# Interface changes in a minibinder against a Coprococcus substrate-binding protein

The target was the branched-chain amino acid ABC transporter substrate-binding protein from Coprococcus.

Target sequence: MSRKSKVYSKNATSMHTEDTIKEIGDDMELENNDDKFNIEKTDTIDGLAYEQDTSSLLLLLTDGMDWSDMNRHLLLLQDKLNTYIWYIDSGQYKEKYPNVKSVELRVSFLFEEPEICRKLLERAKQVFVDVFENVEMIVEHGTK

Starting binder sequence: MIEVEIYGYELLYKDNTLYYIDGDNITPVLRFPKDYEKKAKKRFREVVKVALKYMRENGLIKQ

Modelled complex:
């Protein structure tokens, strides 16, 4: 069962001037999640985004763990992917977003994932294509 | 309009502006260039990336 985690809000009134905002888009470097142990929370959906104009849902899976223990890491990733598959297959997202027409599962790594992981993800991507009509998996490779 | 929830924190993108939502408090945090909306797929992905960056810079997510 997926549970949303709560963290304490701070600086909710932090100020951004509108003049500084127009400098967006310079930084295209992949910045994976900042919680390097988030992959250990295998029963949690890390994030989601919904675009109303296209009725598109994005599910974010973040992996900030280094690859020093490759076998354990791969098992965690597979368990977490199964949670995302269940979330999509069950239609749980429709409770809030009943009109979703497409889903993207975005897997974002902080540390460069090994080839065996990339091959595992290519097989997982094929499962999404075979099982779902409107689900696509995109991998953002790690850079550390 | 893009609704974002990451690690339990809620953001909203509307009218070229990204907002952070904390209950009844809605704080504008970034404004995107007006031409940005013409690139729908890039816009969606960039809004998500910008939301993550904002949360990290403001201590809403770890490191």
């Amino acid at each position: 069962m997926s549970r949303k985690s709560k963290v304490y809000s701070k600086n909710a009134t932090s100020m951004h001037t509108e003049d500084t905002i127009k400098e967006i888009g310079d930084d295209m470097e992949l910045e994976n999640n900042d919680d390097k142990f988030n992959i250990e929370k295998t029963d949690t959906i890390d994030g989601l985004a919904y675009e109303q104009d296209t009725s598109s849902l994005l599910l974010l899976l973040t992996d900030g763990m280094d690859w020093s223990d490759m076998n354990r890491h791969l098992l965690l990733l597979q368990d977490k992917l199964n949670t995302y598959i269940w979330y999509i297959d069950s239609g749980q997202y429709k409770e809030k977003y009943p009109n979703v027409k497409s889903v993207e599962l975005r897997v974002s790594f902080l540390f460069e994932e090994p080839e065996i992981c990339r091959k595992l993800l290519e097989r997982a991507k094929q499962v999404f294509v075979d099982v779902f009509e409107n689900v696509e998996m995109i991998v953002e490779h790690g850079t550390k | 309009m893009i609704e974002v929830e990451i690690y339990g924190y809620e953001l909203l993108y509307k009218d070229n502006t990204l907002y952070y939502i904390d209950g009844d408090n809605i704080t504008p945090v970034l404004r995107f260039p007006k031409d940005y909306e013409k690139k729908a797929k890039k816009r969606f992905r960039e809004v998500v990336k910008v939301a993550l960056k904002y949360m990290r810079e403001n201590g809403l997510i770890k490191q």

Every structure and effect reported here came from computational prediction rather than measurement.

## Round 1. Positions 6, 22 and 61

With methionine in place of the binder's Ile6, threonine in place of Asp22 and glutamine in place of Ile61, computed binding went down. Ile6, on the first strand, had grazed target Asp46 and Gly47, whereas the longer methionine lay against target Gly47 and Leu60 in a different binding arrangement. Positions 22 and 61 made no lasting contact before or after. The added packing did not explain the loss, and the starting design remained the incumbent.

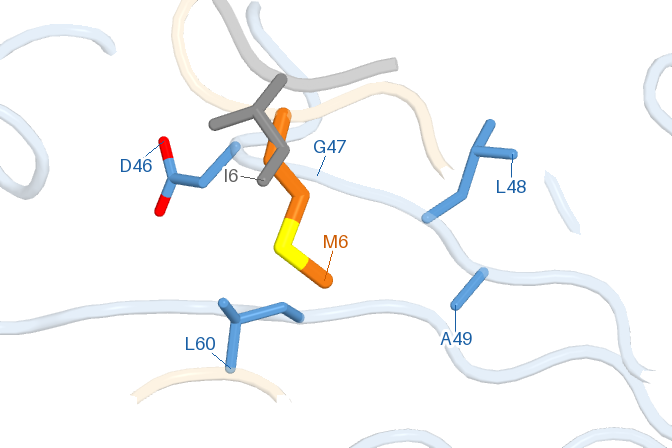
Methionine (orange) in place of binder Ile6 (gray), with target residues Asp46 to Ala49 and Leu60 in blue. Throughout, dashed lines are the polar contacts of just the one model drawn; the text counts only contacts that most of the models share.

## Round 2. Position 2

Lysine in place of Ile2 was predicted to weaken binding greatly. This first-strand isoleucine had rested against target Glu51. Although lysine might have been expected to pair with that glutamate, the variant could not be placed reliably on the target. A branched, nonpolar side chain may have supported the strand better.

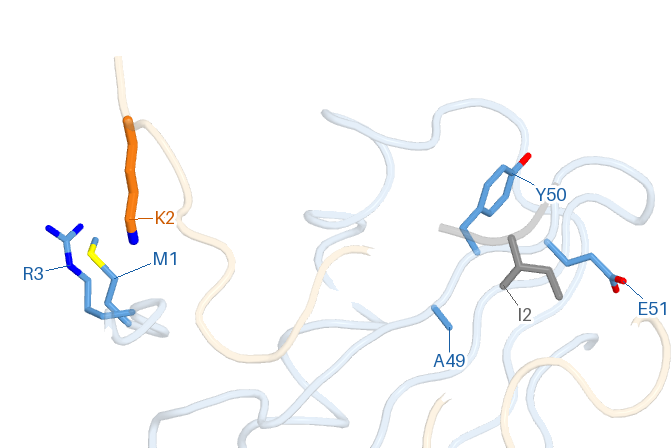
Lysine in place of binder Ile2, overlaid on the earlier pose with target Ala49, Tyr50 and Glu51.

## Round 3. Positions 6, 32 and 45

Histidine in place of Ile6, glutamate in place of Phe32 and histidine in place of Arg45 produced a large predicted loss. Arg45, on the second helix, had formed a salt bridge with target Glu104 while lying against the like-charged target Arg106. Loop residue Phe32 had no regular partner on the target. Removing the bridge or disturbing the binder's fold could have mattered, but no dependable complex emerged and the three effects were inseparable.

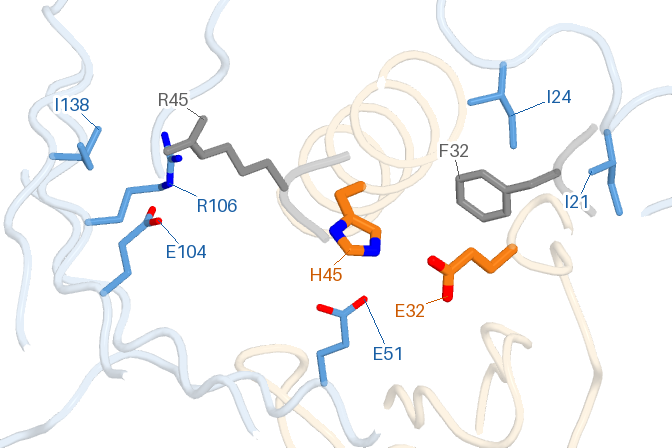
Histidine in place of binder Arg45 and glutamate in place of Phe32, overlaid on the earlier pose with target residues including Glu104 and Arg106.

## Round 4. Positions 8 and 60

With asparagine in place of Gly8 and phenylalanine in place of the binder's Leu60, the modelled interface improved. Neither loop position touched the target consistently in either design. The binder shifted, so that its Arg45 gained packing against target Glu104 and its Met1 lost packing against target Gln52. These contacts offered no clear explanation, but both changes were carried forward in the new incumbent.

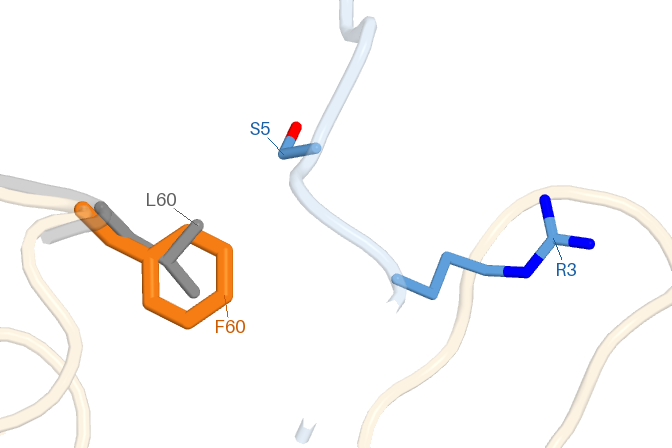
Phenylalanine in place of binder Leu60, with target Arg3 and Ser5 and the old binder overlaid on the new pose.

## Round 5. Positions 8, 44 and 63

Tyrosine in place of Asn8, tyrosine in place of Phe44 and proline in place of Gln63 were together predicted to be very harmful, leaving the binder's placement uncertain. Phe44, on the second helix, had covered target strand residues Ala49 to Glu51 and Ser56 to Leu58, while the terminal Gln63 had leaned on target Gly64. An extra hydroxyl on the ring may have fitted poorly there, although the other changes could also have contributed.

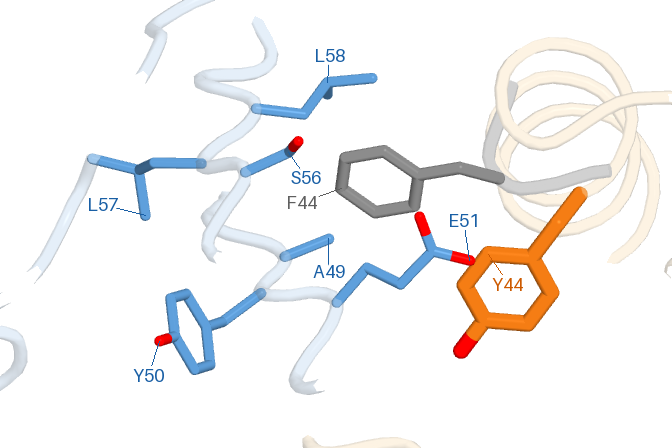
Tyrosine in place of binder Phe44, overlaid on the earlier pose with target Ala49 to Glu51 and Ser56 to Leu58.

## Round 6. Position 6

Valine in place of Ile6 sent computed binding sharply down. In the incumbent, Ile6 reached target Leu60, but the variant had no trustworthy bound arrangement. Valine keeps isoleucine's branching and preference for strands while being one carbon smaller, so the result suggested a need for enough bulk here, either against the target or within the binder.

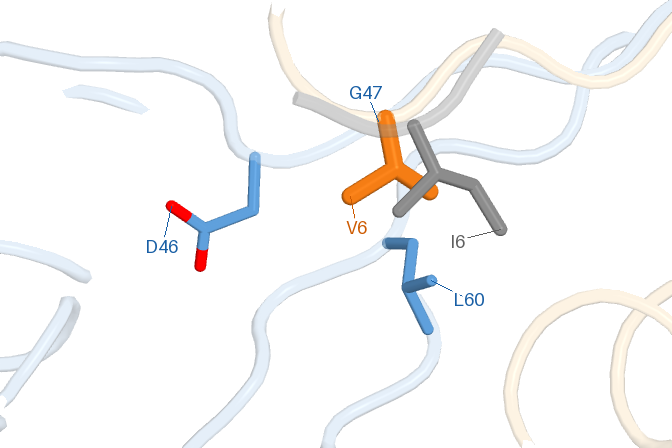
Valine in place of binder Ile6, overlaid on the earlier pose with target Asp46, Gly47 and Leu60.

## Round 7. Positions 58 and 59

With aspartate in place of Asn58 and leucine in place of Gly59, the modelled interface deteriorated severely. Neither original residue had engaged the target steadily, so direct contacts did not explain why a well-defined complex was lost. They stood where the second helix gave way to a loop, and glycine may have permitted a turn that leucine could not easily adopt.

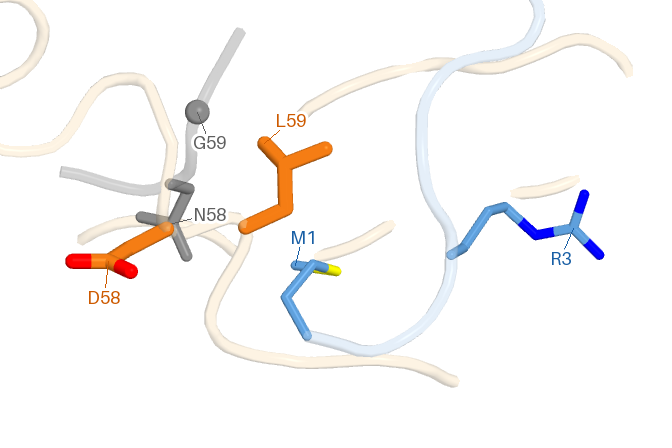
Aspartate in place of binder Asn58 and leucine in place of Gly59, overlaid on the earlier pose with target Met1 and Arg3.

## Round 8. Positions 44 and 63

Tyrosine in place of Phe44, now with aspartate in place of Gln63, gave a large predicted loss. Without a reliable pose, the fate of the broad packing at position 44 and the terminal contact with target Gly64 was unknown. Suspicion of the tyrosine grew, though position 63 had also changed on both occasions.

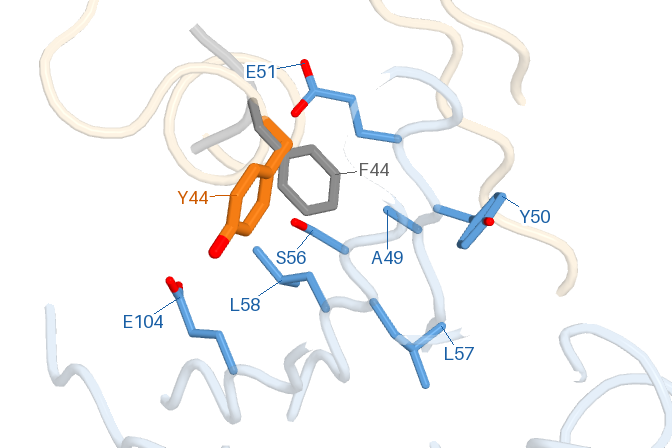
Tyrosine in place of binder Phe44, overlaid on the earlier pose with target residues including Ala49, Ser56, Leu58 and Glu104.

## Round 9. Position 40

Proline in place of Ala40 was predicted to strengthen binding and entered the incumbent. Alanine had brushed target Glu51 and Thr54, and proline brushed only Glu51. As the binder moved, Met1 regained its packing against target Gln52 and Lys49 formed a salt bridge with target Glu140. Ile6 left target Leu60, Tyr7 lost its hydrogen bond to target Thr62, and Arg45 lost its packing against target Glu104. Proline is often well suited to the beginning of a helix, so it may have acted by stiffening the start of the second one.

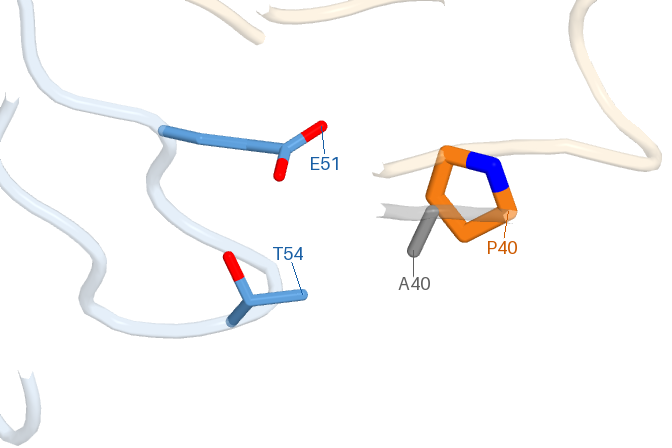
Proline in place of binder Ala40, with target Glu51 and Thr54.

## Round 10. Positions 6, 44 and 52

With glutamine in place of Ile6 and valine in place of both Phe44 and Leu52, computed binding fell steeply. Leu52, on the second helix, had sat against target Leu60 and Thr62. Shortening both it and Phe44 plausibly withdrew much of the helix's contact surface, and valine also suits helices poorly. No convincing complex was available to confirm this or to clarify the glutamine's part.

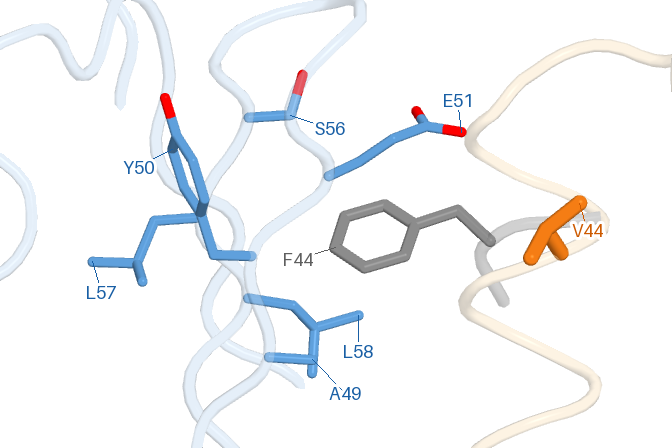
Valine in place of binder Phe44, overlaid on the earlier pose with target Ala49 to Glu51 and Ser56 to Leu58.

## Round 11. Positions 3, 6 and 63

Isoleucine in place of Glu3, tyrosine in place of Ile6 and threonine in place of Gln63 were predicted to be harmless overall, but brought no clear gain. Position 3 kept its backbone hydrogen bond to target Tyr50 while losing hydrogen bonds to target Gln52 and Tyr97. Tyr6 lay against target Asp46 and hydrogen-bonded to target Asp35, Asn38 and Thr62, whereas Thr63 gave up the faint terminal contacts. Gains and losses, including others across the shifted interface, apparently balanced, and the incumbent stood.

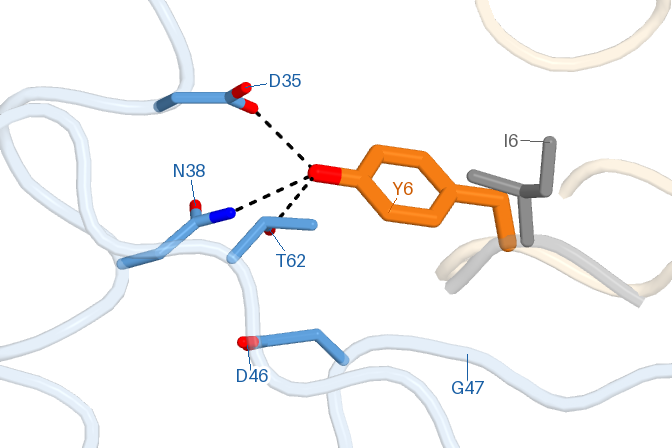
Tyrosine in place of binder Ile6, with target Asp35, Asn38, Asp46 and Thr62 and the old binder overlaid on the new pose.

## Round 12. Position 7

Arginine in place of Tyr7 left computed binding about the same and was not retained. This loop residue exchanged packing against target Thr44 for a salt bridge with target Asp34. Its backbone hydrogen bond to target Asp46 survived, and may have mattered more than either side chain.

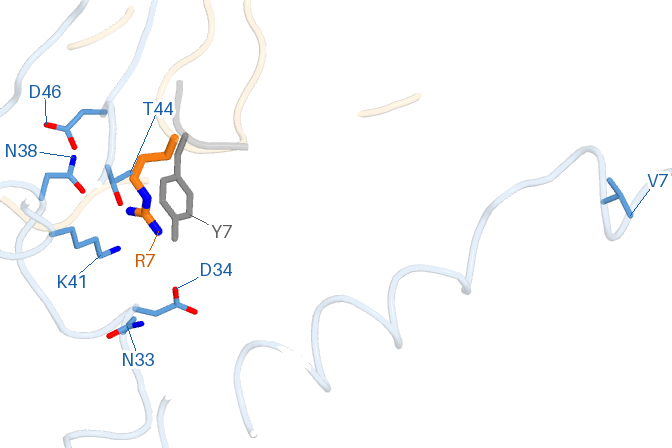
Arginine in place of binder Tyr7, with target residues including Asp34, Thr44 and Asp46.

## Round 13. Positions 7 and 44

Arginine in place of Tyr7, combined with methionine in place of Phe44, was predicted to weaken binding. Methionine still met target Ala49, Glu51, Ser56 and Leu58, but no longer Tyr50 or Leu57. Since arginine alone had been neutral, methionine was the likelier cause, perhaps because it reduced packing without adding hydrogen bonds. However, Arg7 also sat differently, hydrogen-bonding to target Asn38 near the positive charge of target Lys41.

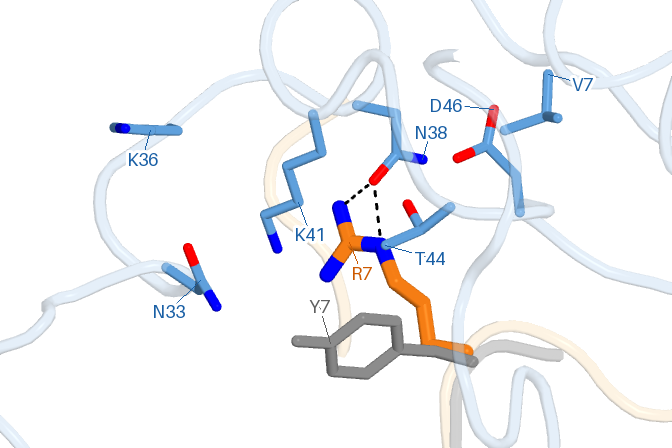
Arginine in place of binder Tyr7, with target residues including Asn38, Lys41 and Asp46.

## Round 14. Positions 6, 8 and 44

With glutamine in place of both Ile6 and Asn8, and tyrosine in place of Phe44, the modelled interface deteriorated greatly, leaving no credible placement. Ile6 had only skimmed target Asp46 and Gly47, and Asn8 target Lys6, so the extensively packed position 44 was again the natural suspect. Yet round 6 had shown that position 6 could be sensitive too.

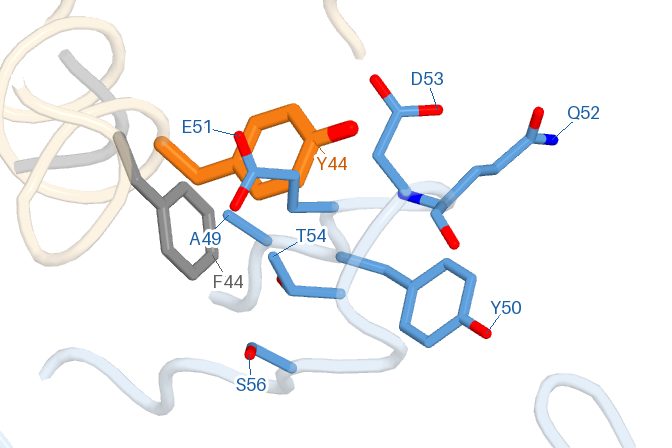
Tyrosine in place of binder Phe44, overlaid on the earlier pose with target Ala49 to Thr54 and Ser56.

## Round 15. Positions 3, 40 and 52

Arginine in place of Glu3, valine in place of Pro40 and phenylalanine in place of Leu52 led to a large predicted loss. Arg3 preserved the backbone bond to target Tyr50 but not the hydrogen bonds to target Gln52 and Tyr97, while Val40 and Phe52 kept their predecessors' partners. Losing those bonds had been tolerated in round 11, so the contacts explained little. Removal of the proline and the charge reversal at position 3 were both possible causes.

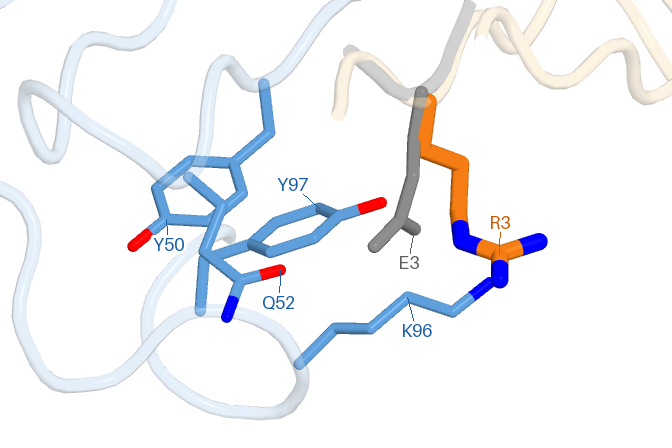
Arginine in place of binder Glu3, with target Tyr50, Gln52, Lys96 and Tyr97.

## Round 16. Positions 44, 52 and 63

Glutamine in place of Phe44, glutamate in place of Leu52 and isoleucine in place of Gln63 yielded a predicted gain, and all three joined the incumbent. Gln44 retained packing against target Glu51 and Leu58 and hydrogen-bonded to the backbone of target Ala49 and Ser56. The patch once covered by an aromatic ring thus offered polar groups that a flexible amide could satisfy, perhaps compensating for the reduced packing.

Glu52 stayed against target Leu60 but lost Thr62. Ile63, where glutamine had made only glancing contacts, settled onto target Gly64 and formed backbone hydrogen bonds with target Asn38 and Gly64. In the shifted pose, binder Pro40 also met target Thr54. No single change could be given the credit.

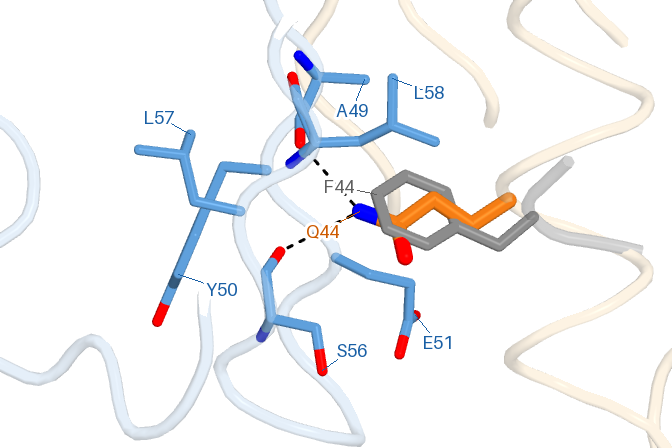
Glutamine in place of binder Phe44, with target Ala49 to Glu51 and Ser56 to Leu58.

## Round 17. Positions 40 and 63

With alanine in place of Pro40 and glutamine in place of Ile63, computed binding went down markedly. Both changes restored starting residues. Packing against target Thr54 dwindled to a light touch, and the terminus lost its backbone bonds to target Asn38 and Gly64. At least one of Pro40 and Ile63 therefore appeared important alongside Gln44 and Glu52, and the incumbent was kept.

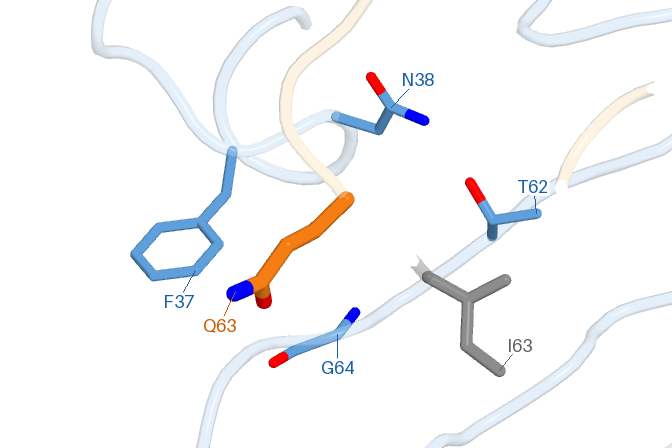
Glutamine in place of binder Ile63, with target Phe37, Asn38, Thr62 and Gly64.

## The final design and what the predictions favored

The best design came from round 16 and differed from the start by Asn8, Pro40, Gln44, Glu52, Phe60 and Ile63. Its interface was modelled with confidence, and its predicted binding was far better than that of the starting design.

Final binder sequence: MIEVEIYNYELLYKDNTLYYIDGDNITPVLRFPKDYEKKPKKRQREVVKVAEKYMRENGFIKI

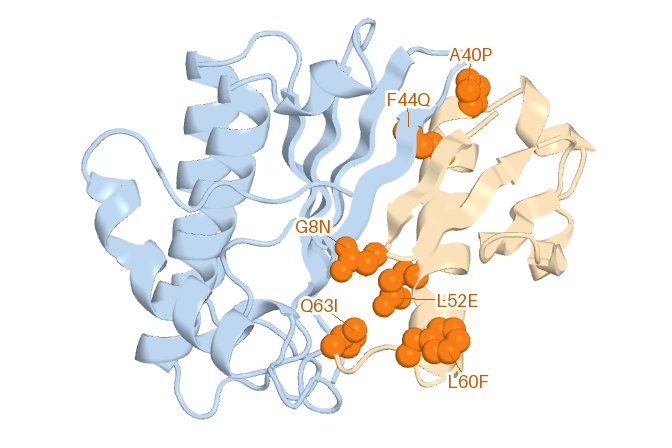
The whole final complex, with the target in pale blue, the binder in pale orange and side chains differing from the start as orange spheres.

The predictions favored a binder that paired with an exposed target strand, through backbone hydrogen bonds from binder positions 1, 3, 5 and 7 to target Gln52, Tyr50, Leu48 and Asp46. Isoleucine suited positions 2 and 6, although tyrosine at 6 was tolerated in combination, and position 7 accepted tyrosine or arginine.

On the second helix, they favored proline at 40 and, at 44, either phenylalanine's broad packing or, in the final combination, glutamine's bonds to the target backbone. Binder Val48 and Glu52 covered target Leu58 and Leu60. Positive side chains supplied the surrounding salt bridges: Lys41 and Arg45 to target Glu104, Arg43 to target Glu51 and Asp53, and Lys49 to target Glu140. At the tail, the favored design had Lys62 against target Asp35 and Phe37, and isoleucine at 63 beside target Gly64.

The clearest changes to avoid were lysine at 2 and valine at 6, each predicted to be very harmful alone. Tyrosine, valine or methionine at 44, and replacement of Asn58 and Gly59, were also disfavored, although that evidence came only from combined changes.